Tuning a nanobody against a winged helix-turn-helix protein

The target, a winged helix-turn-helix domain-containing protein: MGGLSGMLKQKSSGNLNANETSSKTQCKMILTALRNGERLTQLLAYERFGCTRLGARIYDLKQQGHDIQRRMVTVARGKRVAEYFMNEVAE

The starting nanobody (VHH): EVQLVESGGGQVETGGSLRLSCQASGSTSSIKVMAWFRQRPGKEREFVATIYWEDGYTTYGSSVKGRFTISRDNAKSTVYLQMNSLKPEDTAVYYCYAANRGVQSWGQGTQVTVSS

Backbone model:
Amino acid sequence: MGGLSGMLKQKSSGNLNANETSSKTQCKMILTALRNGERLTQLLAYERFGCTRLGARIYDLKQQGHDIQRRMVTVARGKRVAEYFMNEVAE
Amino acid sequence: EVQLVESGGGQVETGGSLRLSCQASGSTSSIKVMAWFRQRPGKEREFVATIYWEDGYTTYGSSVKGRFTISRDNAKSTVYLQMNSLKPEDTAVYYCYAANRGVQSWGQGTQVTVSS
Repeated sequence: MGGLSGMLKQKSSGNLNANETSSKTQCKMILTALRNGERLTQLLAYERFGCTRLGARIYDLKQQGHDIQRRMVTVARGKRVAEYFMNEVAE
Repeated sequence: EVQLVESGGGQVETGGSLRLSCQASGSTSSIKVMAWFRQRPGKEREFVATIYWEDGYTTYGSSVKGRFTISRDNAKSTVYLQMNSLKPEDTAVYYCYAANRGVQSWGQGTQVTVSS
């Protein structure tokens, strides 16, 4: 009887937290991506993880002591956006 | 749902080149980002390169920048990874990846082996 019902990802409400159901989960995904060498912009974090507030997640991670860097990069049409990354660290 | 199929893997000597391809099919109009990741022996899956679908912005992992190039075919839902100046440490299973607003798809991977 274990049909596809357990694969539903839909949250129970449409309030503001539906796309950010767990800031801790988003922080873990973002930290893992940064540790694995990914450089993240707000748009990439949104597309990768559904994260709508990358800056808030980066703030949370920095409060936990993670050394996350920021630089401005140029994307299409000369638009400048923040890119977050971690320098290579010892294993 | 989007299905991803990698090709172009194989064995090459140090200093050589390979070009990986990833063909997307299914609901490809929903793809917003495509990327390559790799898993080296005994390591976690790590980032290689990303391309944003909308504006073509690219970014690279530090270990491959300057040697690898991600690109896309504007007429198809296909991305490529041109890998030049290959080193033994580039030996890995390479995975194609696509995403739209947190909905992710992964390919099955293609093996790249760089012999010394």

The site centers on a helical stretch of the target, where L43 and L44 offer greasy surface beside Y46 and the charged E47 and R48. Nearby strands contribute V73, V75, A76 and E83. The nanobody meets the helix with all three CDR loops and the strands with CDR2, while its framework reaches the target's N36 and E38.

Residues are numbered sequentially along each chain, not by an antibody scheme. Every structure and effect here is computed rather than measured. Each variant is built on, and compared with, the current lead, which begins as the starting nanobody.

1. N100S shortens a CDR3 asparagine that only grazes the target's E47. The predicted effect on binding is strongly unfavorable. The variant has no reliable pose, and so light a contact hardly explains why. Perhaps this side chain helps shape the loop.

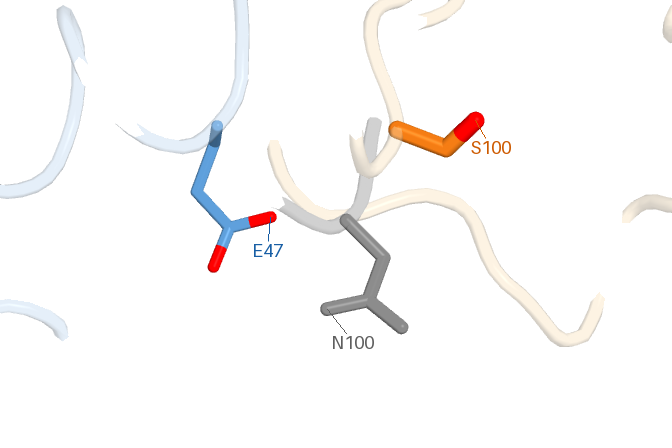
N100S near the target's E47, with the old side chain gray, the new one orange and target residues blue. Throughout, dashed lines are the polar contacts of just the one model drawn; a bond that most other predictions lack is treated as absent in the text.

2. Here D55N+N100W is examined. In CDR2, D55 rests against the target's A76, while N100 in CDR3 brushes its E47. Predicted binding is enhanced, and this becomes the current lead. Both new residues keep those contacts. The binder's A99 now packs against the target's R48 and G102 gains a backbone hydrogen bond with the target's Y46, though Q104 loses its bond to the R48 backbone. CDR3 may be better seated, but neither replacement can be credited alone.

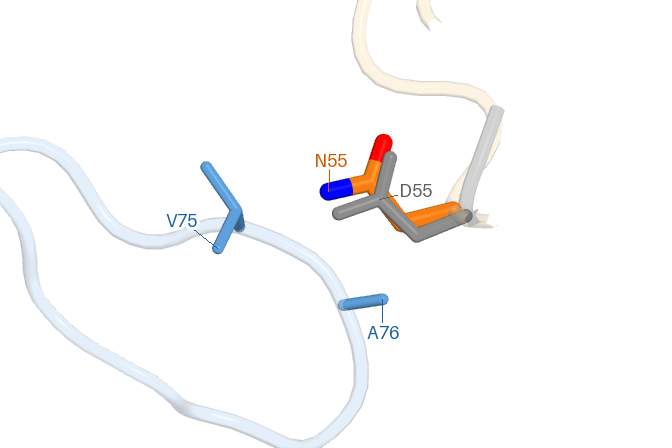
D55N beside the target's V75 and A76.

3. Y97Q+A99H changes two CDR3 residues that lie against the target's R48, with Y97 also hydrogen-bonding to it. All told, the variant is predicted to bind far more weakly. No dependable pose emerges. Losing the tyrosine or crowding the arginine with histidine could each be responsible.

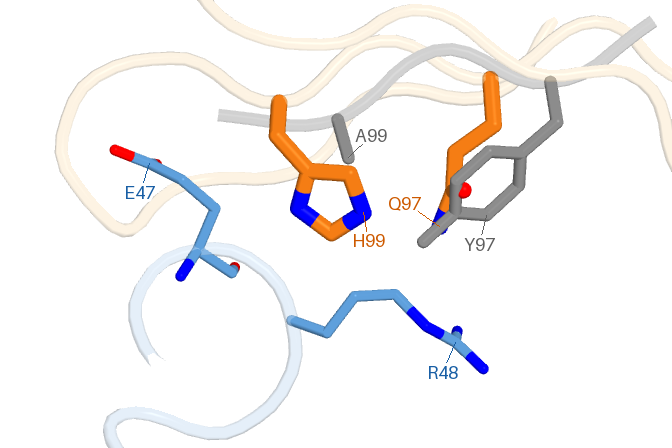
Y97Q+A99H with the target's E47 and R48.

4. G102I puts a branched side chain on the CDR3 glycine whose backbone hydrogen-bonds with the target's Y46 and E47. Its modelled affinity is much lower than the current lead's, and it cannot be placed with confidence. Glycine allows close approach and unusual backbone angles, and this spot probably needs one or both.

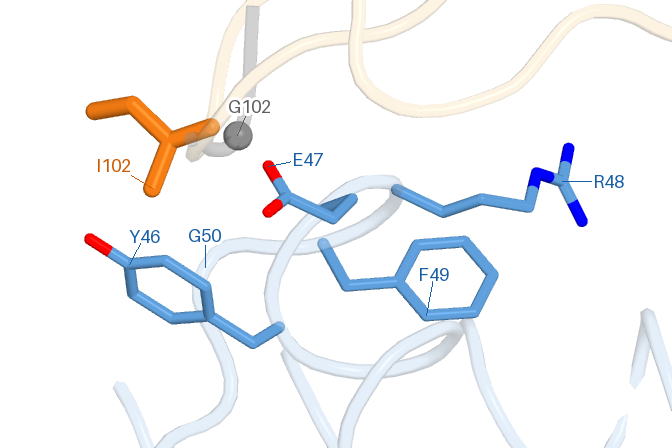
G102I overlaid on the current lead's pose, by target residues Y46 to G50.

5. In V33L+Y57D, the CDR1 valine being replaced touches the target's L44 and E47. The CDR2 tyrosine covers the target's V73 and V75 and hydrogen-bonds to its E83. Introduced into this binder, the pair is a major predicted setback, leaving no trustworthy pose. Aspartate would trade a ring for a negative charge near E83, though the larger leucine may also fit poorly.

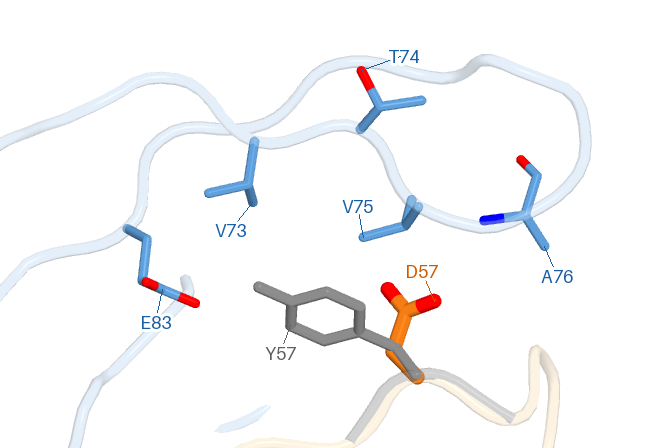
Y57D overlaid on the current lead's pose, with the target's V73, V75 and E83.

6. E54D trims a CDR2 glutamate that has no lasting contact with the target. The computed call on binding is favorable, so E54D joins D55N+N100W in the current lead. The aspartate makes no steady contact either, so the contacts leave this gain unexplained.

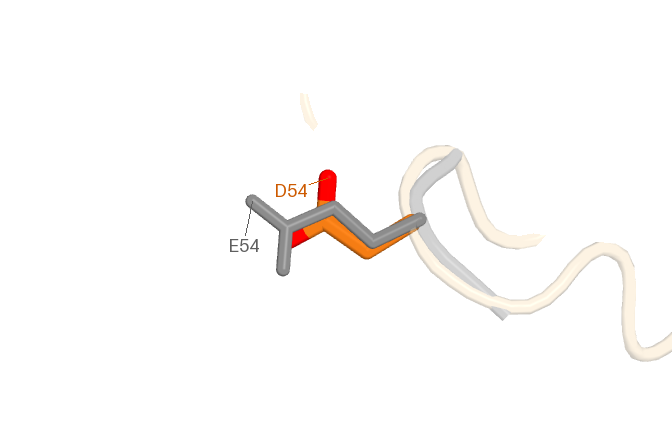
E54D, with no target residue close enough to draw.

7. Y57H+G102N alters both the tyrosine on the target's V73, V75 and E83 and the glycine bonded to its Y46 and E47. Predicted binding is sharply diminished, with no convincing pose. Histidine is a smaller, more polar ring, and asparagine adds bulk where the backbones meet. Either could do the damage.

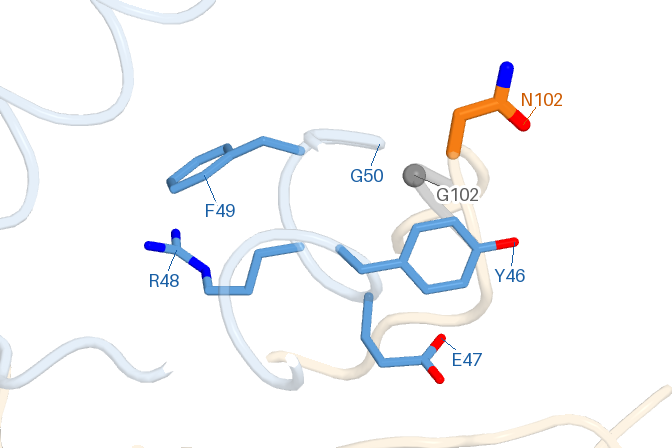
G102N overlaid on the current lead's pose, by target residues Y46 to G50.

8. G102E places an acid at the same backbone contact with the target's Y46 and E47. The variant is expected to bind much more weakly, and it finds no reliable pose. Repulsion from E47 may contribute, but uncharged isoleucine also fares badly, so simply having a side chain is the likelier problem.

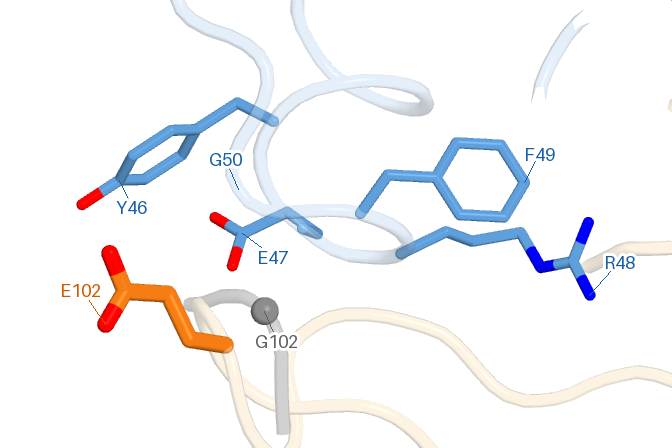
G102E overlaid on the current lead's pose, by target residues Y46 to G50.

9. T50S removes a methyl group from a CDR2 threonine that lightly touches the target's E38 and L44. Predicted affinity falls far below the current lead's, and the pose becomes uncertain. Such faint contacts don't account for this, although the methyl might brace neighboring binder side chains.

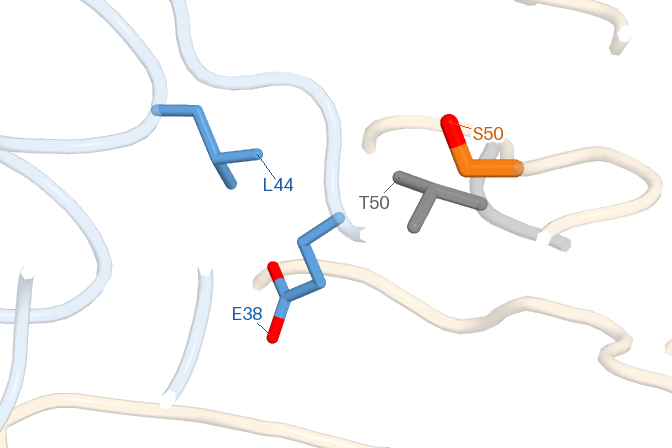
T50S near the target's E38 and L44.

10. R101F replaces a CDR3 arginine that lies against the target's Y46 and hydrogen-bonds through its backbone to E47. It is a large setback for modelled binding. Phenylalanine still packs against Y46, but the pose shifts and the bonds to E47 disappear. A flexible, positive side chain plausibly suits this acidic neighborhood better than a rigid ring.

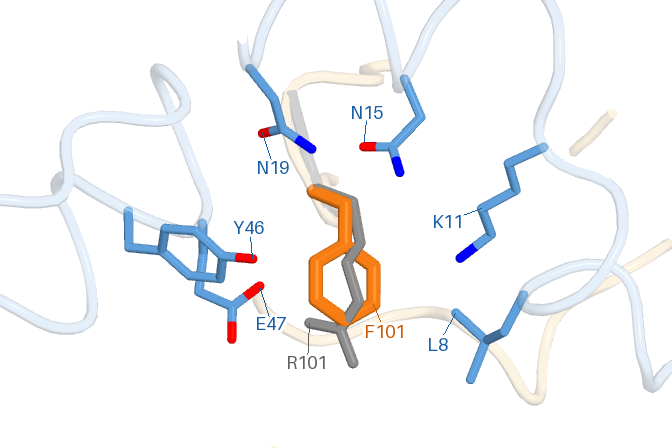
R101F with the current lead overlaid on the variant's pose, among target residues including Y46 and E47.

11. Y52A strips the ring from a CDR2 tyrosine that, in the current lead, packs against the target's L43 and L44 and hydrogen-bonds to its T41. The predicted effect is about neutral, and the current lead stays. Alanine only skims the leucines, but the binder's Y57 now packs against T41, which may compensate.

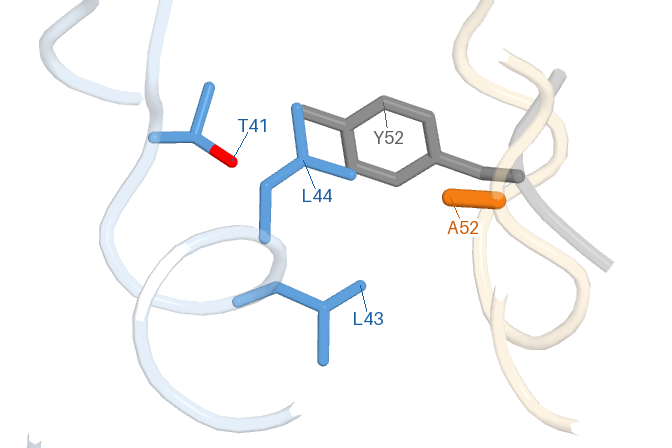
Y52A with the target's T41, L43 and L44.

12. Here Y97P is examined, replacing the tyrosine that packs against and hydrogen-bonds to the target's R48. Computed binding is diminished. Proline has no steady target contact. The binder's R45 loses its bond to the target's N36, Y52 leaves L44, and W100 loses the backbone bond it has with E47 in the current lead. Binder residues Y52 and N55 pick up the target's V75, and N55 bonds to the T74 backbone, apparently too little to offset a looser hold on the helix.

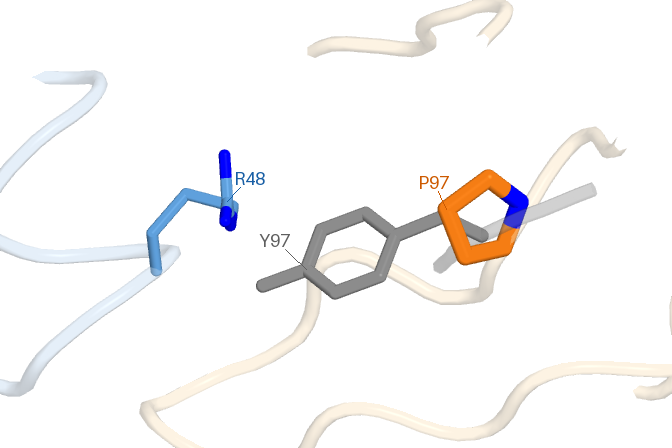
Y97P beside the target's R48.

13. Y97W offers the target's R48 a larger ring in place of that same tyrosine. All told, this variant is predicted to bind far more weakly. Tryptophan packs against R48 without the hydrogen bond, while the binder's A99 loses R48 and W100 loses its backbone bond with the target's E47. The site seems to want tyrosine's particular size and hydroxyl, though the contacts don't show why proline costs less.

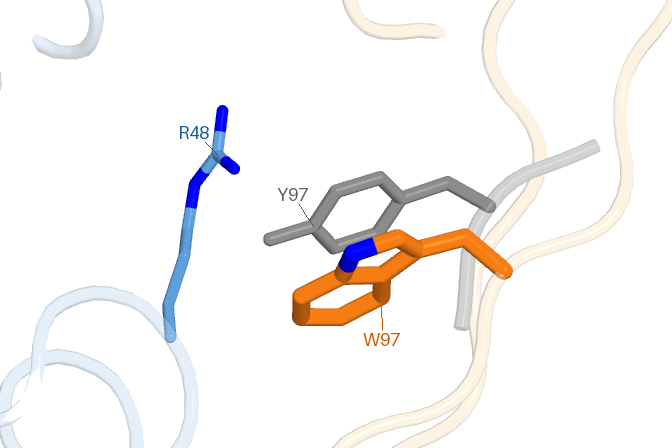
Y97W beside the target's R48.

14. N55R+Y57E puts opposite charges into CDR2, where N55 touches the target's A76 and Y57 meets its V73, V75 and E83. Expected affinity is far lower than the current lead's, with no credible pose. Glutamate looks ill suited to two valines and another acid, but the arginine's share is unknown.

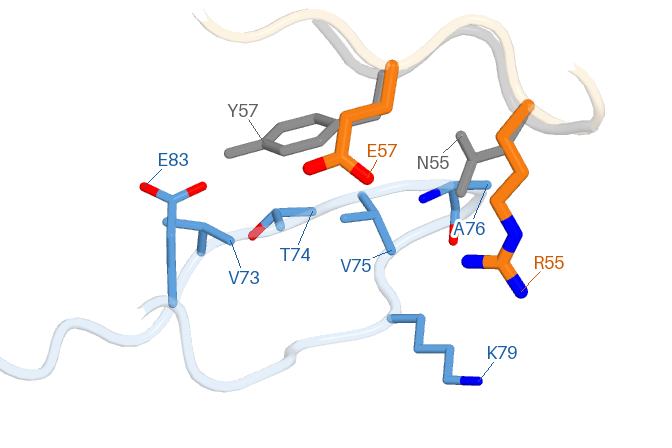
N55R+Y57E overlaid on the current lead's pose, with the target's V73 to A76, K79 and E83.

15. Y57S+Y97S shrinks two tyrosines, one on the target's V73, V75 and E83, the other on its R48. The pair is a severe predicted setback for binding. Neither serine holds a target contact, and the binder's N55 leaves A76, although its Q104 gains a hydrogen bond to R48. Serine keeps a hydroxyl but presumably lacks the reach and packing surface.

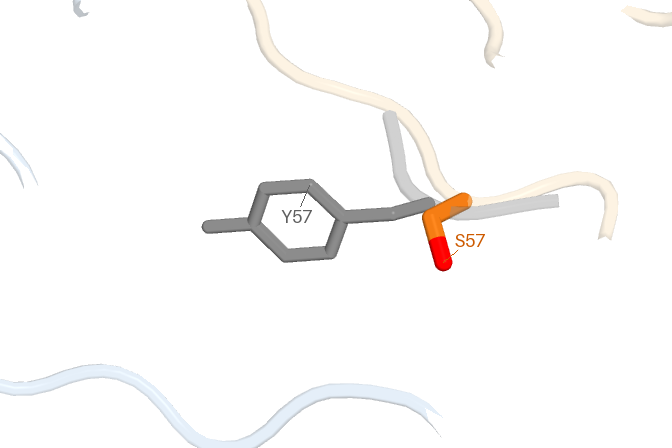
Y57S with the current lead overlaid on the variant's pose, and no target residue close enough to draw.

16. Y57R, alone, swaps the tyrosine on the target's V73, V75 and E83 for a positive side chain. The modelled effect is strongly unfavorable. Arginine could in principle pair with E83, yet it makes no steady contact. The pose moves, and the binder's R45, Y52 and N55 lose their contacts with the target's N36, L43 and A76, respectively. Tyrosine's fit over the valines probably matters more than complementary charge.

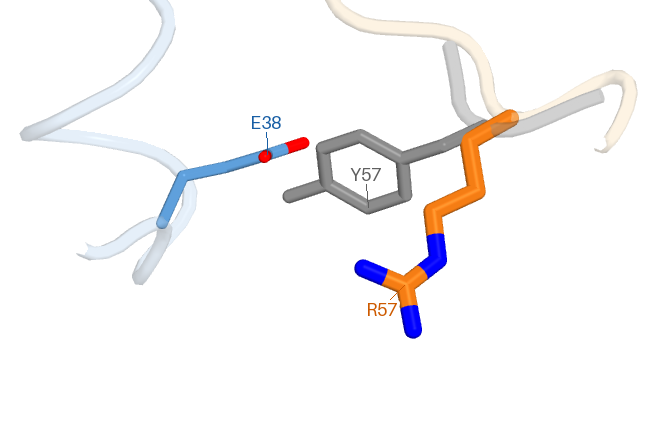
Y57R with the current lead overlaid on the variant's pose, near the target's E38.

17. Y52F removes just the hydroxyl that bonds to the target's T41, keeping the ring that meets its L43 and L44. Predicted binding is greatly diminished. Phenylalanine stays on the leucines, but the binder's Y57 loses the target's V73 and W100 loses its backbone bond with E47. Alanine is tolerated without that hydroxyl, so the missing bond cannot be the whole reason. Perhaps a ring here needs its polar anchor, whereas alanine leaves room for Y57 to adjust.

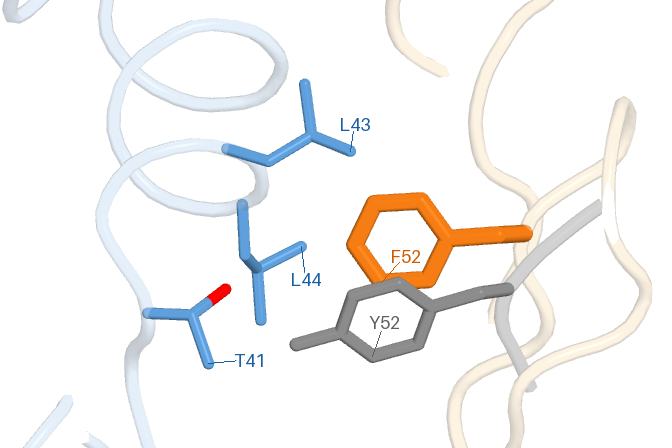
Y52F with the target's T41, L43 and L44.

18. M34R+Y57T changes a CDR1 methionine with no steady target contact, along with the tyrosine on the target's V73, V75 and E83. The variant is predicted to bind much more weakly, and no pose is dependable. Threonine likely cannot span that patch, and arginine may disturb a position that usually points into a nanobody's core.

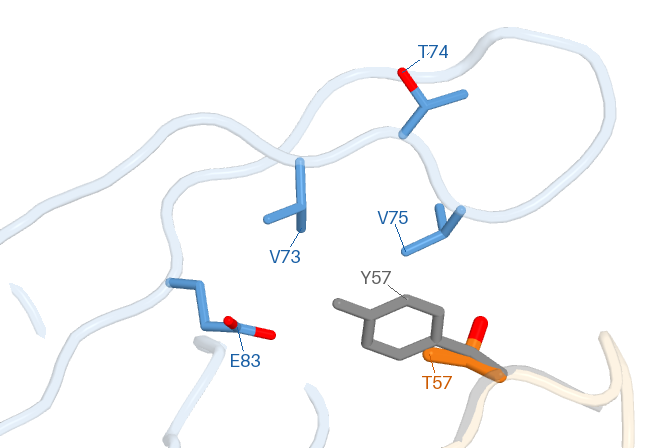
Y57T overlaid on the current lead's pose, with the target's V73, T74, V75 and E83.

The best design overall carries E54D+D55N+N100W. It is predicted to bind far better than the starting nanobody, with moderate confidence in the modelled interface.

Its sequence: EVQLVESGGGQVETGGSLRLSCQASGSTSSIKVMAWFRQRPGKEREFVATIYWDNGYTTYGSSVKGRFTISRDNAKSTVYLQMNSLKPEDTAVYYCYAAWRGVQSWGQGTQVTVSS

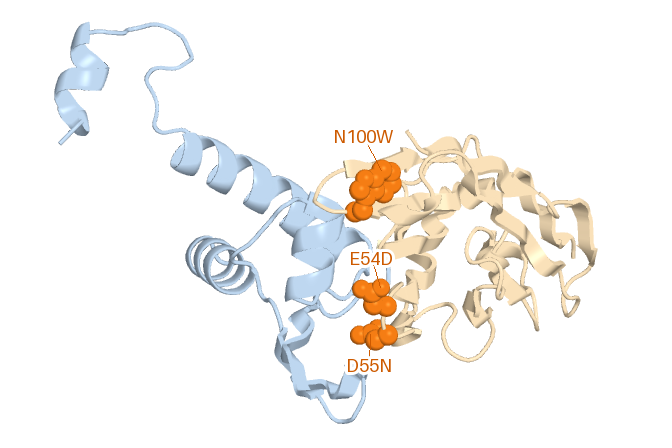
The final complex, with the target pale blue, the binder pale orange and the side chains that differ from the start as orange spheres.

So what does this target want? The predictions favor a CDR3 that lays its backbone against the target's Y46 and E47, using binder residues W100, R101 and G102. They favor glycine at 102, arginine over phenylalanine at 101, and tyrosine at 97 to pack against and hydrogen-bond to the target's R48, with A99 alongside.

In CDR2, they favor tyrosine at 57, whose ring covers the target's V73 and V75 while its hydroxyl reaches E83. Every variant that replaces it fares much worse, though only arginine is tried alone. Binder position 52, by the target's leucines, accepts tyrosine or alanine but not phenylalanine. The binder's K32 and V33 and framework residues R45, F47 and S62 complete the interface, but are not tested individually.

The predicted gains come from lightly engaged positions: aspartate at 54, and asparagine at 55 together with tryptophan at 100. Light contact is no guarantee of freedom, however. The predictions argue against serine at 50 or 100, just as they do against adding a side chain at 102 or giving up the tyrosines at 57 and 97.